# Substitutions in a nanobody directed at a DUF3301 domain-containing protein

The nanobody covers a surface of the target, a DUF3301 domain-containing protein from Pseudomonadota, where a helix lies beside a strand near the C-terminus. The helix presents small nonpolar side chains flanked by arginines, the strand offers hydrophobic side chains and accessible backbone, and a nearby loop is acidic.

Target sequence: MWDSWEVFALAAIAALAWWWYDSMRARERALAVAGAACQRDGLQFLDETVECVRTRFVRDEEGRLVLRRSYRFEFSDDGHNRRAGSVVMLGATVESLYLEPFLVQ

Starting nanobody: QVQLQESGGGLVQAGGSLRLSCTTSGRTSDILTLSWFRQAPGEEREFVGAIYVLDGIADYADSVKGRFTISRDNAKNTFYLQMNSLKTEDTAVYYCAARLTLYSPSEEPGEYWGQGTQVTVSS

Numbering is sequential along each chain and follows no antibody scheme. All structures and outcomes are computed predictions, untested by experiment. Each mutant is compared with its parent, the best design up to that point, and all substitutions are in the binder.

## Leu54Thr

Leu54, in CDR2, rests against Ala36, Ala37 and Arg40 of the target helix. The binder with Leu54Thr is predicted to underperform the parent by a wide margin. The mutant cannot be placed reliably on the target. Threonine is probably too short and polar to cover this largely nonpolar patch.

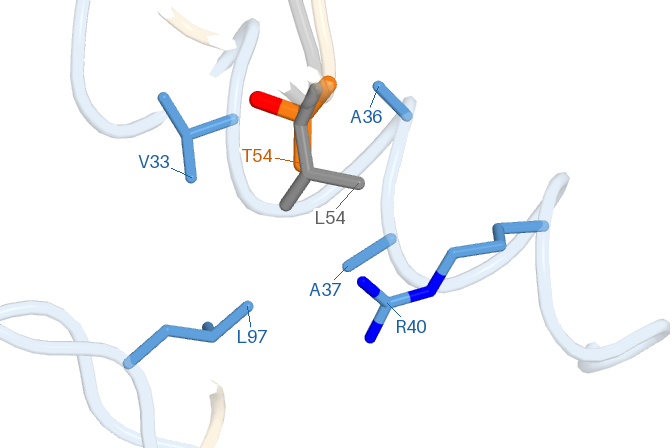
Leu54Thr, with the old side chain in gray, the new one in orange and target residues, including Ala36, Ala37 and Arg40, in blue. Throughout, dashed lines are the polar contacts of just the one model drawn; some don't hold up in repeat predictions, and the text doesn't count them.

## Tyr103Lys + Pro109His

In CDR3, Tyr103 hydrogen-bonds to target Arg40 and lies against target Leu99 and Phe102, while Pro109 makes no consistent contact. Introducing Tyr103Lys + Pro109His lowers the predicted affinity. No dependable binding geometry emerges. Lysine would bring positive charge near target Arg40, but either substitution could be responsible.

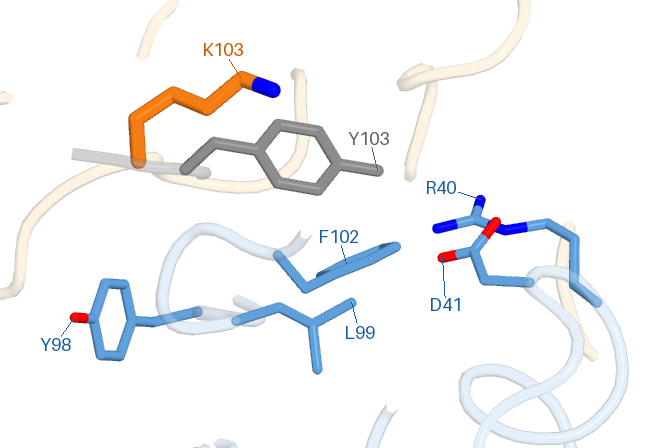
Tyr103Lys with target Arg40, Leu99 and Phe102.

## Thr101Trp

Thr101, in CDR3, hydrogen-bonds to target Arg40 and contacts target Leu97 and Leu99. With Thr101Trp, modelled binding suffers. The mutant's placement is uncertain, but the indole may be too bulky for the space between helix and strand.

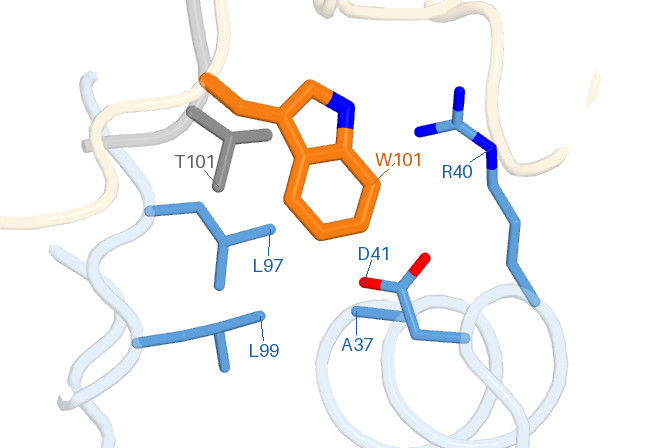
Thr101Trp with target Ala37, Arg40, Leu97 and Leu99.

## Thr101Lys

This mutant replaces the same threonine, between target Arg40 and the two strand leucines. According to the prediction, Thr101Lys makes the binder much worse at holding the target. Again the complex is poorly defined. A positive charge is probably costly beside both hydrophobic side chains and an arginine.

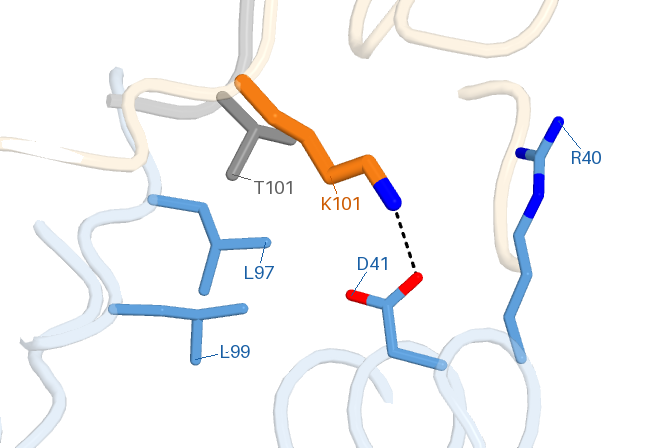
Thr101Lys with target Arg40, Asp41, Leu97 and Leu99.

## Ala58Ile

Ala58, in CDR2, has no lasting contact with the target. The binder with Ala58Ile is predicted to outbind the parent, and the substitution is carried forward. Isoleucine makes no regular contact either, and binder Tyr103 loses its hydrogen bond to target Arg40. The contacts do not explain the gain, which may be indirect.

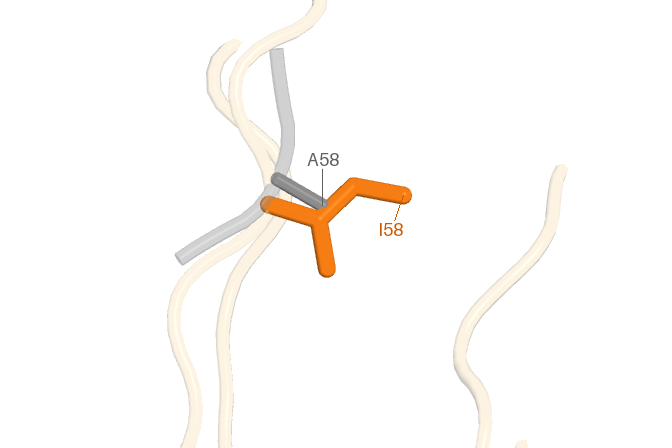
Ala58Ile, with no target residue near enough to be drawn.

## Ile57Gly + Arg99Lys

Ile57, in CDR2, leans on target Arg29, and Arg99, in CDR3, forms a salt bridge with target Glu61. Introducing Ile57Gly + Arg99Lys lowers the computed affinity. Glycine only grazes target Arg29, and lysine loses the bridge and merely brushes target Glu95, although binder Leu54 gains contact with target Arg40. Either the lost packing or the lost ion pair could account for the decline.

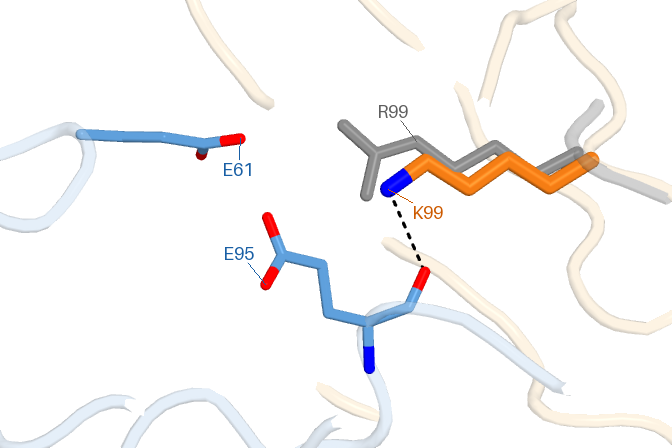
Arg99Lys with target Glu61 and Glu95.

## Asp59Ser + Glu111Tyr

Asp59, in CDR2, scarcely reaches target Thr93, while Glu111, in CDR3, sits near the like charge of target Glu61. With Asp59Ser + Glu111Tyr, predicted binding improves, and this mutant becomes the parent. Ser59 has no regular contact, whereas Tyr111 hydrogen-bonds to target Glu61. Binder Asp62 also gains a backbone hydrogen bond to target Glu62 and a salt bridge with target Arg64. Exchanging repulsion for a hydrogen bond is a plausible cause, though neither substitution is tested alone.

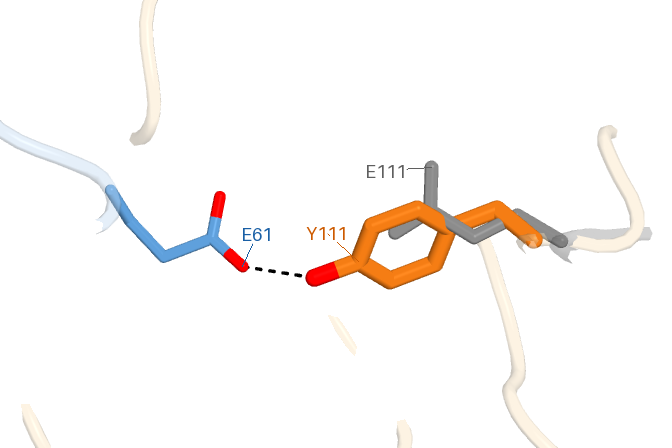
Glu111Tyr with target Glu61.

## Ile57Thr + Tyr103Ala

In the parent, Ile57 contacts target Arg29 and Tyr103 contacts target Leu99. According to the prediction, Ile57Thr + Tyr103Ala weakens the binder's hold. Thr57 only skims target Arg29, as Ala103 does target Tyr98. Binder Thr101 loses its hydrogen bond to target Arg40 and its packing with target Leu99, and binder Leu102 loses its backbone bond to that leucine. New contacts from binder Leu54 to target Arg40 and from binder Leu102 to target Ser96 apparently fail to compensate. The tyrosine may help seat CDR3 along the strand.

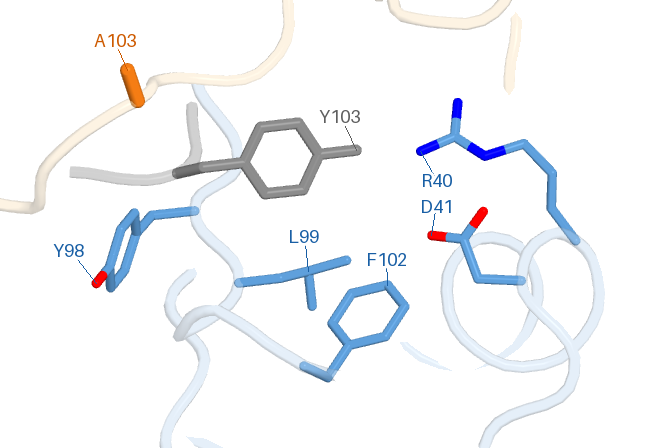
Tyr103Ala with target Arg40, Tyr98 and Leu99.

## Asp30Ser + Leu54Asp

Asp30, in CDR1, makes marginal contact with target Arg40, and Leu54 covers target Ala36 and Ala37. The binder with Asp30Ser + Leu54Asp is predicted to fall far short of the parent. It has no well-defined position on the target. A carboxylate is probably ill suited to these alanines, in keeping with Leu54Thr, although Asp30Ser may contribute.

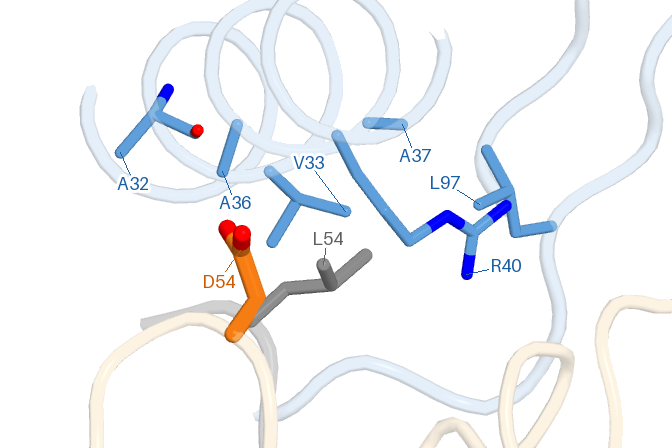
Leu54Asp, superimposed on the earlier design's pose, with target Ala36, Ala37 and Arg40.

## Tyr52Phe + Tyr103Phe

Tyr52, in CDR2, lies against target Thr93 and Val94, and Tyr103 against target Leu99. Introducing Tyr52Phe + Tyr103Phe, which removes both hydroxyls, lowers the expected affinity. Phe103 retains its contact, while Phe52 meets target Val33 and Val94. Binder Leu54 trades target Ala36 for Arg40, and binder Leu32 and Asp55 lose their packing with target Val94 and Val33, respectively. One or both hydroxyls may help position the loops.

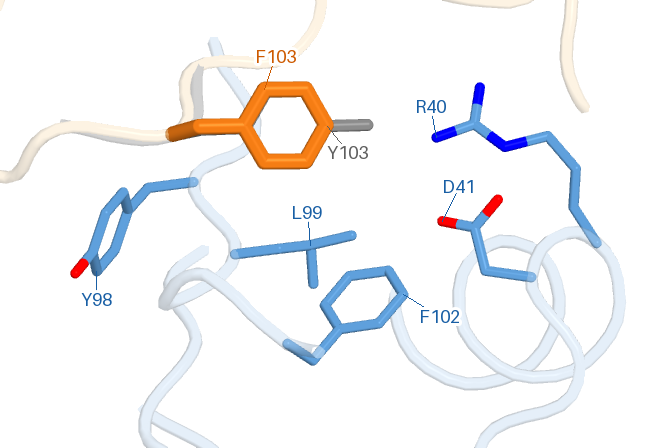
Tyr103Phe with target Arg40, Leu99 and Phe102.

## Tyr52His + Tyr103Leu

The same tyrosines change here, one resting on target Thr93 and Val94 and the other on target Leu99. With Tyr52His + Tyr103Leu, modelled binding suffers severely. His52 keeps the old contacts, but Leu103 leaves target Leu99 and hardly reaches target Tyr98 and Pro101. Elsewhere, target Arg40 gains a backbone hydrogen bond from binder Ile31 and packing from binder Leu54, and binder Leu102 settles against target Leu97. Losing the aromatic ring at binder position 103 may matter, but the contacts do not explain so large a drop.

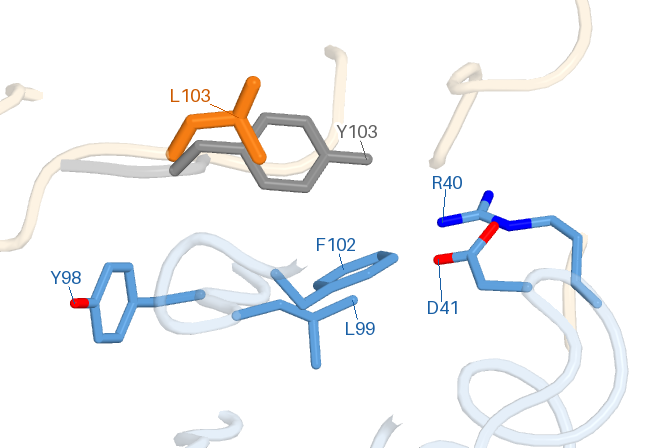
Tyr103Leu with target Tyr98, Leu99 and Phe102.

## Leu102Tyr

Leu102, in CDR3, pairs its backbone with that of target Leu97 and Leu99 and rests on target Tyr98. According to the prediction, Leu102Tyr makes the binder neither appreciably better nor worse at holding the target, so the parent is retained. Tyr102 preserves these interactions and adds packing with target Leu97, while binder Arg99 gains a salt bridge with target Glu61. The tolerance probably arises because the hydrogen bonds here come from the main chain.

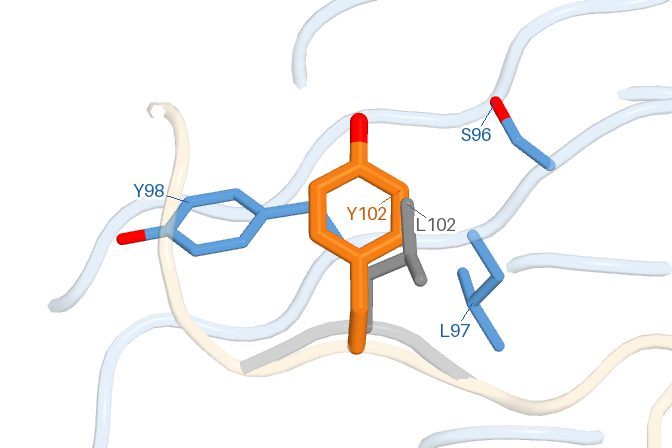
Leu102Tyr with target Ser96, Leu97 and Tyr98.

## Tyr52Glu + Thr101Ile

Tyr52 contacts target Thr93 and Val94, while Thr101 hydrogen-bonds to target Arg40 and touches target Leu97 and Leu99. The binder with Tyr52Glu + Thr101Ile is predicted to outbind the parent and takes its place. Glu52 lies against target Val94 and hydrogen-bonds to its backbone. Ile101 gives up the arginine bond but stays on both leucines. Binder Leu54 and Asp55 lose packing with target Ala36 and Val33, respectively. The gain may reflect the new hydrogen bond, a better hydrophobic match to the leucines, or both.

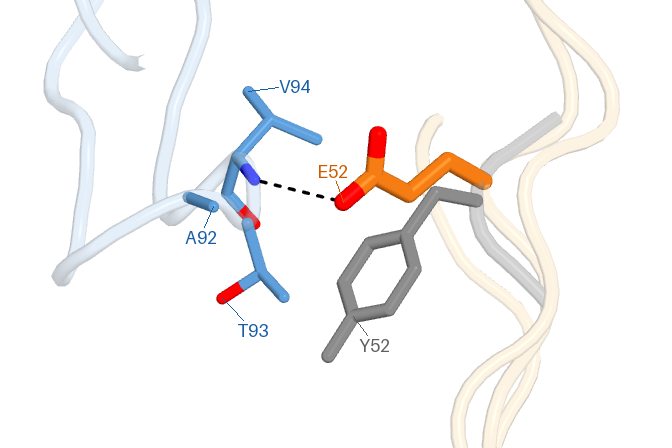
Tyr52Glu with target Ala92, Thr93 and Val94.

## Arg99Gly

Binder Arg99 forms a salt bridge with Glu61 in the target's acidic loop. Introducing Arg99Gly sharply lowers the predicted affinity. The mutant has no reliable docked arrangement. Losing the ion pair is a likely cause, and glycine may also loosen CDR3.

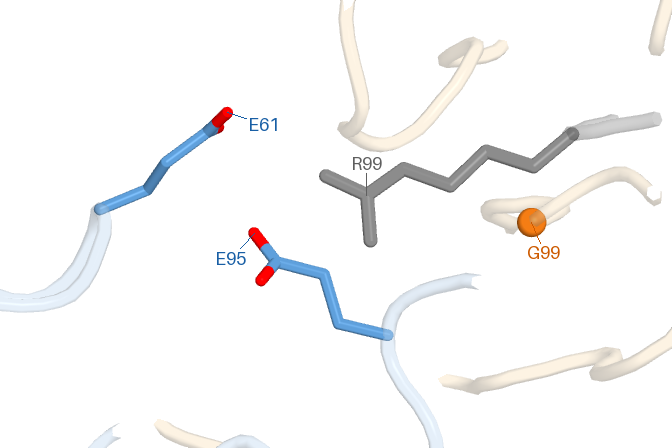
Arg99Gly with target Glu61 and Glu95.

## Leu54Met + Ile57Met

Along the helix, binder Leu54 touches target Ala37 and binder Ile57 touches target Arg29. With Leu54Met + Ile57Met, computed binding is essentially unaffected, and the parent stays. Met54 spreads over target Val33, Ala36, Ala37 and Arg40, and Met57 remains on target Arg29. Flexible nonpolar side chains seem adequate at both positions, but the wider contact brings no evident net benefit.

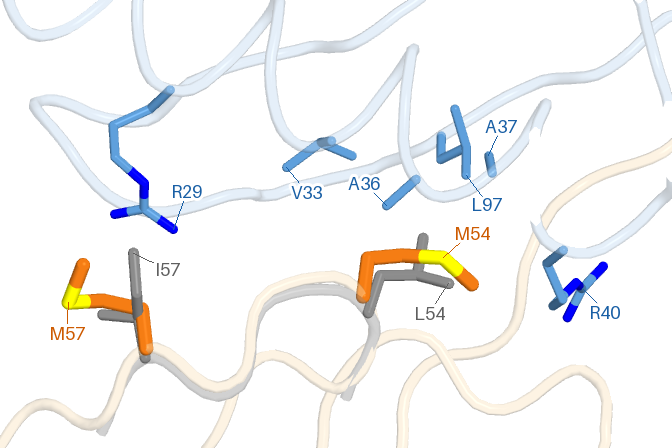
Leu54Met + Ile57Met with target Arg29, Val33, Ala36, Ala37 and Arg40.

## Leu32Tyr + Ile57Phe

Leu32, in CDR1, sits on target Val94, Ser96 and Leu97, and Ile57 on target Arg29. According to the prediction, Leu32Tyr + Ile57Phe makes the binder far worse at holding the target. Both rings keep the earlier contacts. Tyr32 adds hydrogen bonds to the backbone of target Glu95 and Ser96, and binder Arg99 to that of target Val94. These contacts do not explain the loss, although the larger rings might strain the fit.

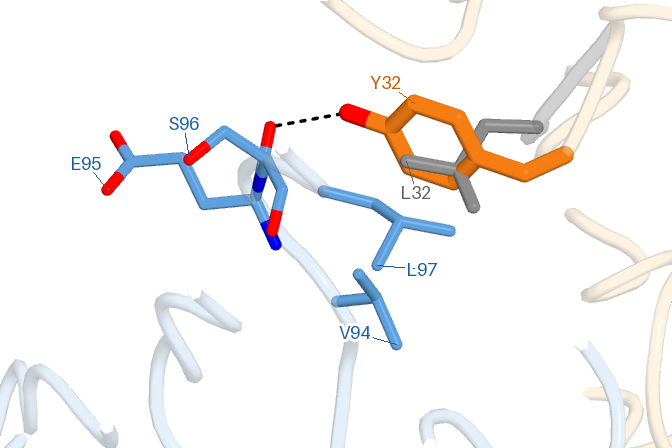
Leu32Tyr with target Val94, Glu95, Ser96 and Leu97.

## Ser29Val + Asp55Trp

Ser29, in CDR1, hydrogen-bonds through its backbone to target Arg40, and Asp55, in CDR2, just brushes target Val33. The binder with Ser29Val + Asp55Trp is predicted to underperform the parent. Val29 keeps the backbone bond, and Trp55 lies against target Ala32. The contacts give no clear reason, though leaving either hydrophobic side chain partly exposed could be unfavorable.

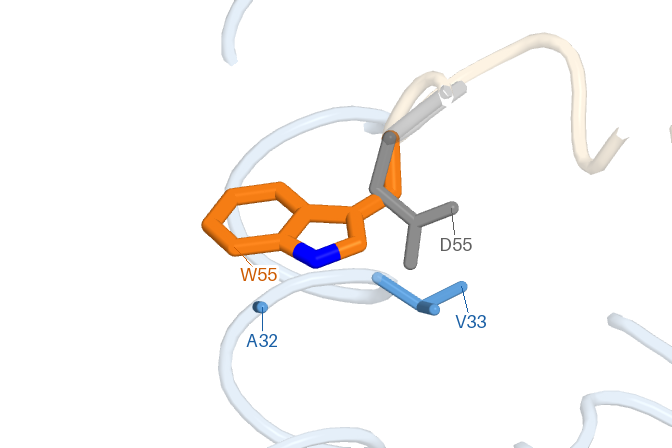
Asp55Trp with target Ala32 and Val33.

## Tyr52Glu + Ala58Ile + Asp59Ser + Thr101Ile + Glu111Tyr

The best design of the series carries these five substitutions. It is predicted to bind far better than the starting nanobody, and its interface is modelled with confidence.

Final nanobody: QVQLQESGGGLVQAGGSLRLSCTTSGRTSDILTLSWFRQAPGEEREFVGAIEVLDGIISYADSVKGRFTISRDNAKNTFYLQMNSLKTEDTAVYYCAARLILYSPSEEPGYYWGQGTQVTVSS

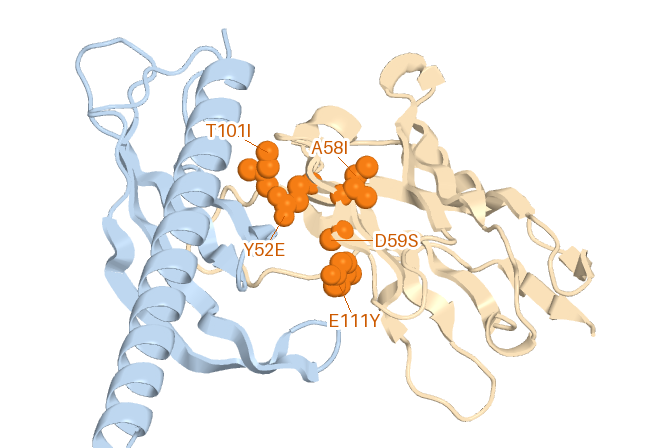
The final complex, with the target in pale blue, the binder in pale orange and side chains that differ from the start as orange spheres.

The predictions favor a binder whose CDR3 runs along the target strand. Binder position 102 supplies the backbone pairing and accepts leucine or tyrosine. Position 101 suits a compact branched side chain against target Leu97 and Leu99, with isoleucine in the best design. Tyrosine appears preferable at binder position 103, although it is never changed alone. Binder Leu32 and Glu52 continue the interface around target Val94.

On the helix, the predictions favor leucine or methionine at binder position 54 and isoleucine or methionine at 57. At the acidic loop, they favor binder Arg99 as a salt-bridge partner for target Glu61 and, probably, a neutral hydrogen-bond donor at position 111. Framework Phe37 and Phe47 also rest against this loop, and binder Ile58 is favored despite making no regular contact.

The predictions argue against short polar or acidic residues at binder position 54, lysine or tryptophan at 101, removal of Arg99, and aromatic rings at 32 and 57 together. Additional contacts alone do not ensure stronger predicted binding.